# Mutating a helical minibinder against cfp10A

The target is cfp10A, a 9.5 kDa culture filtrate antigen from Micrococcaceae.

Target sequence: MDMITVEVPSVLSSALEGQRSLQVPLPAEGTVRALLEVLGAQYPVFARRVRDERGEIRRYVNIFVGPENIRDLSGLDSQLYPGRTVLIMQSVAGG

Starting binder, 63 residues: MSERAEVYYKYFKKELKQAKEDGKVDLDELEAQFKDFEEYNKGYGAEAEIEEVKRLVEELKKQ

In silico complex, binder last:
């Protein structure tokens, strides 16, 4: 089974049962959207911290697939590949 | 410095510089995120980068 490593800052780890790093099976669609939906099904509070009620990534949240910010790729439709690390970060500017 | 560490370093440094220009920062969040950054980059050959970021964090605390 192909796995994706998801890494989060400590501020988000409380919404993931204290986990800073977790392994998630690569979704069939292979997109960041699908990955976030898998996580959100198990962790609804986490889902709300990452995406707004419109389904858009919150402006103070940044998601990287390997070295690339998905805002520079295809956003939530950006492709994931086995063994990639998805790094989620938040702005320090009071968001 | 590894690719992993470089991504976080470039992002966090950009965020710190933006926060300095805006004059808006949550100090508790800043400290927590610096500790996350430091742990993330420990052992990946990023010691100089950690020290640089630490200096930027200290400057923000003085605002």
């Amino acid at each position: 089974m192909d796995m994706i490593t998801v890494e989060v800052p400590s501020v988000l780890s409380s919404a993931l049962e204290g986990q800073r790093s977790l392994q998630v099976p690569l979704p069939a669609e292979g997109t960041v959207r699908a990955l976030l939906e898998v996580l959100g099904a198990q962790y609804p509070v986490f889902a709300r911290r990452v995406r707004d009620e419109r389904g858009e990534i919150r402006r103070y949240v940044n998601i990287f697939v390997g070295p690339e910010n998905i805002r520079d790729l295809s956003g939530l439709d950006s492709q994931l590949y086995p063994g990639r690390t998805v790094l989620i970060m938040q702005s320090v500017a009071g968001g | 410095m590894s690719e992993r560490a470089e991504v976080y370093y470039k992002y966090f440094k950009k965020e710190l510089k933006q926060a300095k220009e805006d004059g808006k920062v949550d100090l508790d969040e800043l400290e927590a995120q610096f500790k996350d950054f430091e742990e993330y980059n420990k052992g990946y050959g990023a010691e100089a980068e950690i020290e640089e970021v630490k200096r930027l964090v200290e400057e923000l605390k003085k605002q």

All structures and binding effects described here are computed predictions, and none has been measured.

Binder helix 1 lies across target strands bearing Phe64, Leu87 and Met89. The binder loop that follows meets the target's C-terminal tail, Ser91 to Gly95, and helix 2 runs past target Pro9, Ser10 and Arg20. Each candidate adds mutations to the baseline, the best binder so far, and is compared with it.

## The two helical faces

Y11F+F12L, in helix 1, is predicted to improve binding. Binder Tyr11 hydrogen-bonds to target Asn62 and rests against Phe64 and Met89. Phe11 gives up the hydroxyl and its bond, but keeps those neighbours and adds target Gln90, suggesting that the ring is what suits this largely nonpolar patch. Binder position 12 loses a faint contact with target Val92, while binder Glu15 moves its hydrogen bond from target Ser91 to the Val92 backbone. Either mutation could be responsible, and both enter the baseline.

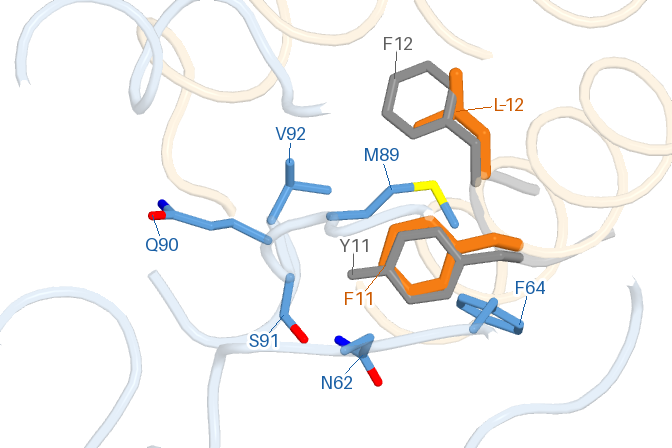
Y11F+F12L near target Asn62, Phe64, Met89 and Val92, with old side chains in gray, new ones in orange and target residues in blue. In every panel, a dashed line is a polar contact in that particular model; some don't hold up in repeat predictions, and the text doesn't count them.

E3I+E15R is predicted to impair binding severely. In the baseline, binder Glu3 forms a salt bridge with target Arg84, and binder Glu15 hydrogen-bonds to the backbone of target Val92 and Ala93. Neither isoleucine nor arginine can accept hydrogen bonds as a carboxylate does, which may be why this candidate cannot be placed reliably on the target.

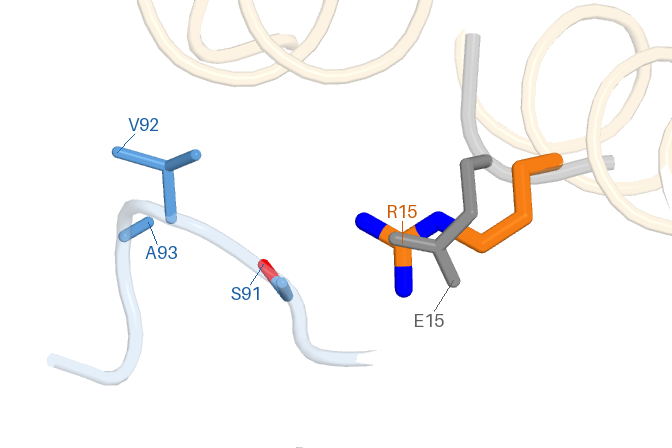
E15R beside target Ser91, Val92 and Ala93.

In helix 2, E29L+Y40K is predicted to improve binding and becomes the baseline. Binder Glu29 touches target Val92, whereas Leu29 reaches both Val11 and Val92, a natural setting for a hydrophobic side chain. Binder position 40 only grazes target Glu7 and Arg20 before and after. The leucine offers the likelier explanation, though it is not tested alone.

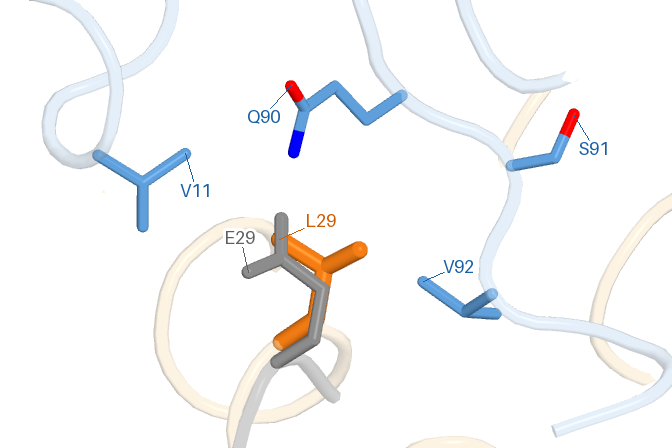
E29L among target Val11, Gln90, Ser91 and Val92.

Trimming the next residue with L30A is predicted to improve binding, and the mutation is kept. Binder Ala30 touches target Val92 just as leucine does, and binder Glu15 stops packing against that valine. These contacts do not explain the gain.

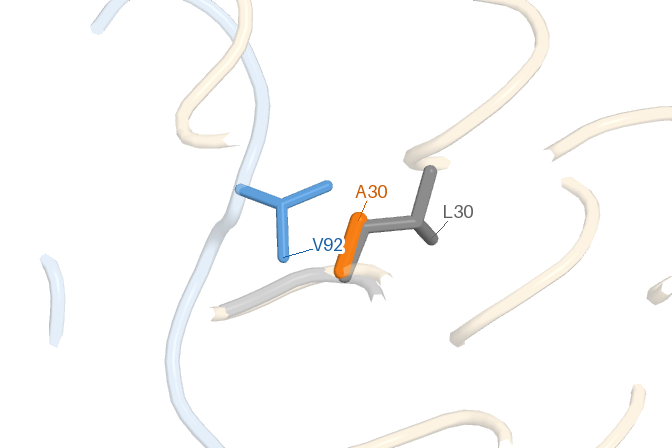
L30A next to target Val92.

R4F+V25I is predicted to impair binding, so the baseline stands. Binder Phe4 lies against target Glu7, Thr85 and Leu87 but cannot replace the arginine's salt bridge to Glu7. In the binder loop, Ile25 retains the contact with target Val92. The lost charge pair is a plausible cause, although the bulkier loop residue may contribute.

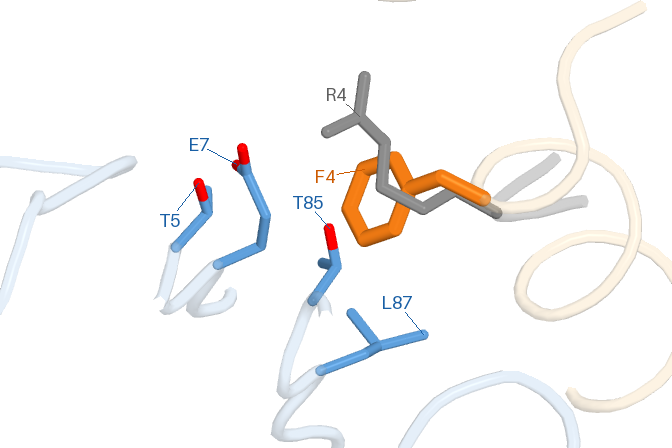
R4F with target Thr5, Glu7, Thr85 and Leu87.

## The end of helix 1

With L16P, the prediction is a large impairment of binding. Binder Leu16 only brushes target Val92, yet the candidate has no dependable bound arrangement. Proline lacks the backbone NH that a helix needs, so the damage probably lies in the binder's own fold.

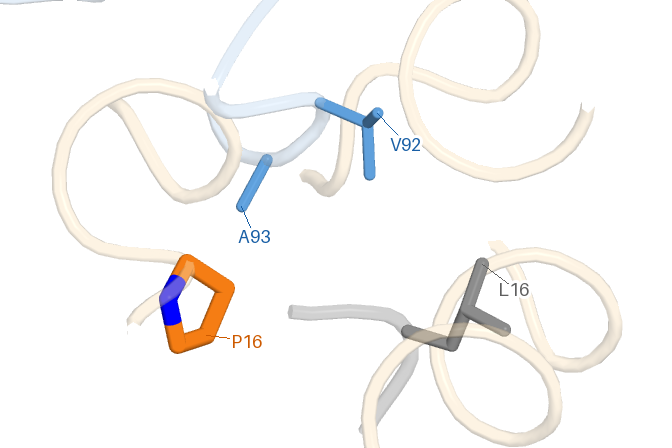
L16P, overlaid on the earlier design's pose, near target Val92 and Ala93.

D22E is predicted to leave binding about the same and is not adopted. Either acid at binder position 22 sits at the fringe of target Ala93 and Gly94, where an extra methylene appears to matter little.

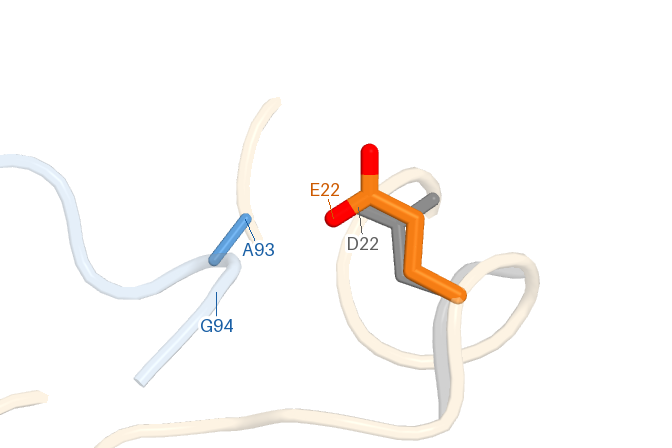
D22E near target Ala93 and Gly94.

## The patches around target Arg20 and Phe64

D36R+E39D is predicted to impair binding greatly. Binder Asp36 hydrogen-bonds to the side chain and backbone of target Ser10, and both binder Asp36 and Glu39 form salt bridges with target Arg20. The candidate finds no convincing position on the target, plausibly because Arg36 sets one positive charge against another.

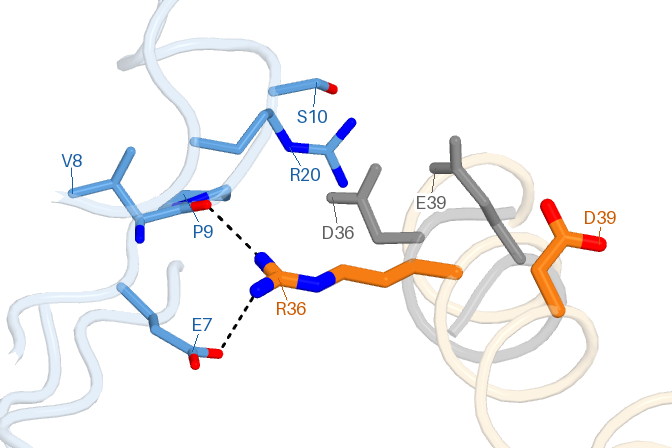
D36R+E39D facing target Pro9, Ser10 and Arg20.

V7T+D22E leaves predicted binding essentially unchanged, and the baseline stays. Threonine is branched like valine, and binder Thr7 keeps the contacts with target Phe64 and Pro67. Binder Glu22 again only skims the target's tail.

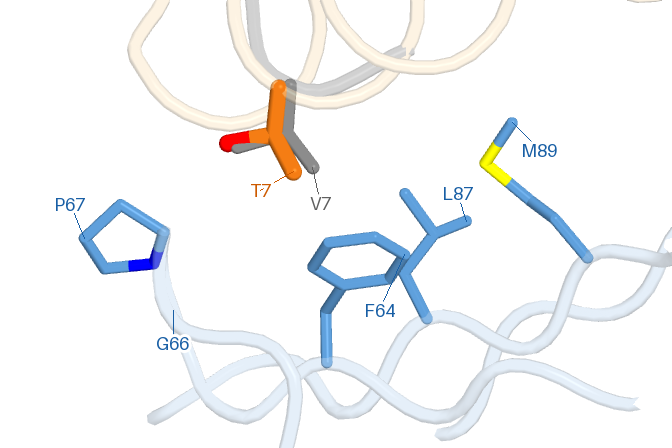
V7T beside target Phe64, Pro67 and Leu87.

## Around the target's tail

V25N+Q33F is predicted to impair binding sharply. Binder Val25 sits against target Val92, which the polar Asn25 hardly reaches. Binder Phe33 adds contacts with target Met89 and Val92 but forfeits the glutamine's hydrogen bond to the target Gln90 backbone. The extra packing apparently cannot offset one or both losses.

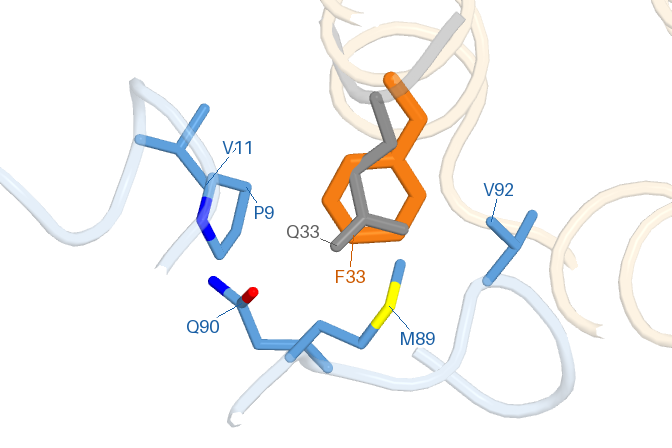
Q33F among target Pro9, Met89, Gln90 and Val92.

A19R+V25W is also predicted to impair binding by a wide margin. Binder Ala19 nestles against target Ala93, while Arg19 makes no lasting contact. Binder Trp25 touches target Val92 and Ala93, but binder Lys24 loses its backbone hydrogen bond with target Gly94. Two large side chains may crowd the tail out of place.

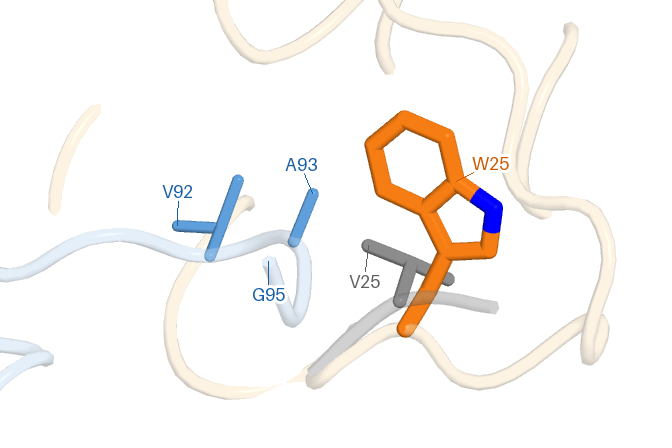
V25W alongside target Val92, Ala93 and Gly95.

For A19P+E39D, predicted binding is heavily impaired. Binder Asp39 preserves the salt bridge with target Arg20, but binder Pro19 loses touch with target Ala93. Hydrogen bonds from binder Glu15 and Asp36 to the target backbone, at Ala93 and Ser10 respectively, also disappear. Distortion of helix 1 by proline is a reasonable guess, though E39D may share the blame.

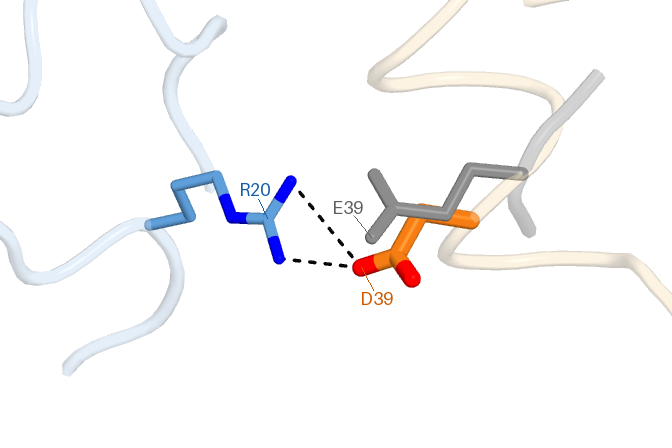
E39D opposite target Arg20.

## Along the helices

V7T alone is predicted to have little effect on binding and is not retained. Binder Thr7 again rests on target Phe64 and Pro67, so this spot seems to tolerate a hydroxyl when the shape is preserved.

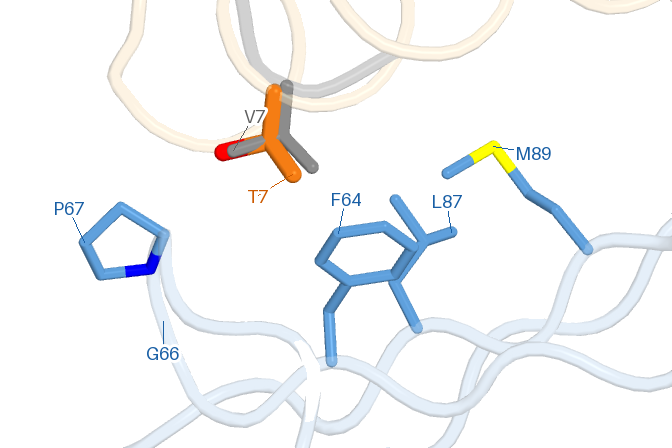
V7T with target Phe64, Gly66, Pro67, Leu87 and Met89.

N41F, in helix 2, is predicted to improve binding and joins the baseline. Neither residue at binder position 41 makes steady contact with the target, so the interface offers no explanation. Phenylalanine might help the binder's own helices pack together.

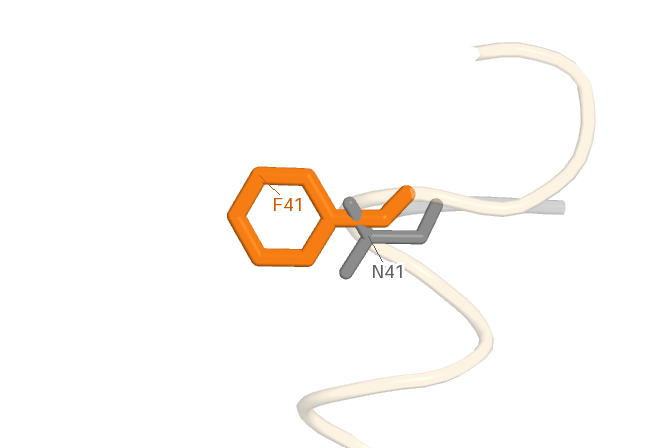
N41F, with no target residue close enough to be drawn.

E15V is predicted to impair binding strongly. Binder Val15 touches target Ser91 and Val92 but cannot make the glutamate's hydrogen bonds to the tail backbone. Binder Gln18 and Ala19 also let go of target Ala93, and binder Lys24 loses its bond to target Gly94. This suggests that Glu15 holds the tail in position for its neighbours.

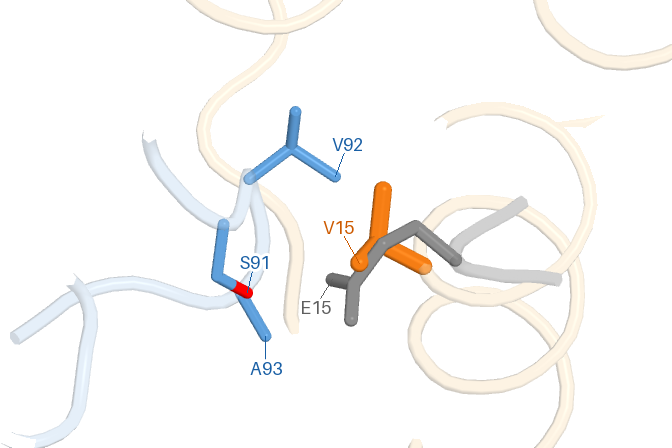
E15V next to target Ser91, Val92 and Ala93.

The pair R4K+F11Q is predicted to impair binding severely. Binder Lys4 keeps the salt bridge with target Glu7. Binder Gln11 still meets target Phe64 and Met89 but loses Asn62 and Gln90, and binder Leu29 and Gln33 stop packing against Gln90 too. Removing the aromatic ring is the likelier cause, although the mutations are not separated.

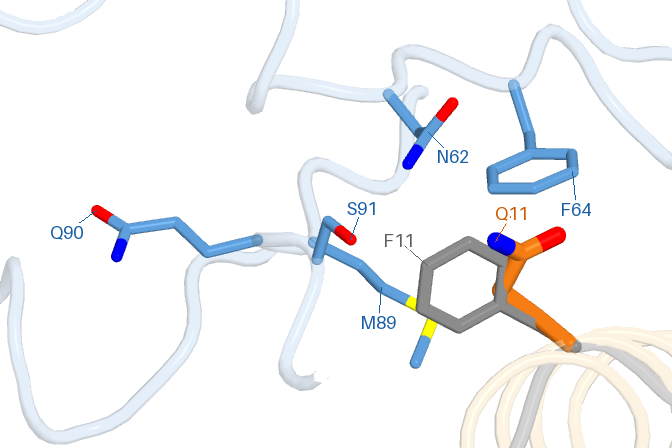
F11Q among target Asn62, Phe64, Met89 and Gln90.

E15P is predicted to impair binding greatly. Binder Pro15 touches target Val92 and Ala93 without hydrogen-bonding to them, and binder Gln18 and Ala19 again lose Ala93. As with valine, the missing carboxylate may be to blame, here perhaps compounded by strain in the helix.

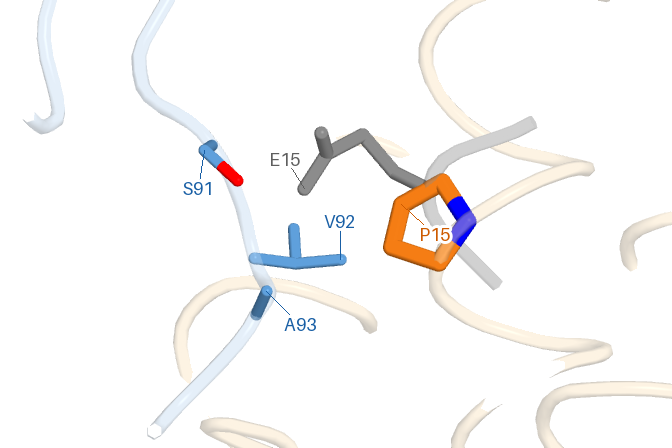
E15P beside target Ser91, Val92 and Ala93.

## The whole interface

The best design carries Y11F+F12L+E29L+L30A+Y40K+N41F. Together these mutations are predicted to improve binding greatly over the starting binder, and the interface is modelled with confidence.

Final sequence: MSERAEVYYKFLKKELKQAKEDGKVDLDLAEAQFKDFEEKFKGYGAEAEIEEVKRLVEELKKQ

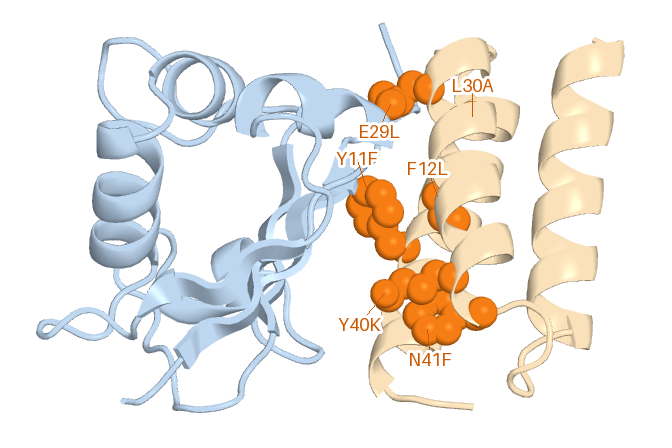
The final complex, with the target in pale blue, the binder in pale orange and side chains that differ from the start as orange spheres.

Over the target's Phe64, Leu87 and Met89, the predictions favor a largely hydrophobic binder face: an aromatic Phe11, supported by Tyr8, Leu12 and a small branched residue at position 7. Around target Val92, they favor the binder's aliphatic Val25, Leu29 and Ala30, with a small Ala19 against target Ala93. Away from the target, phenylalanine is preferred to asparagine at binder position 41.

The predictions also favor keeping the polar contacts around this packing. Binder Glu15, which bonds to the tail backbone, has the clearest support. Binder Lys24 and Asp26 pair with the tail through their own backbones, and binder Gln33 bonds to target Gln90. Charges are matched, with binder Glu3 facing target Arg84, binder Asp36 facing target Arg20, and binder Arg4 and Lys40 facing target Glu7 in the final model.

The changes to avoid, several of them seen only in pairs, are prolines in helix 1, bulky residues beside the target's tail, reversed charges, and hydrophobic contacts gained at the cost of a salt bridge or a hydrogen bond to the target's backbone.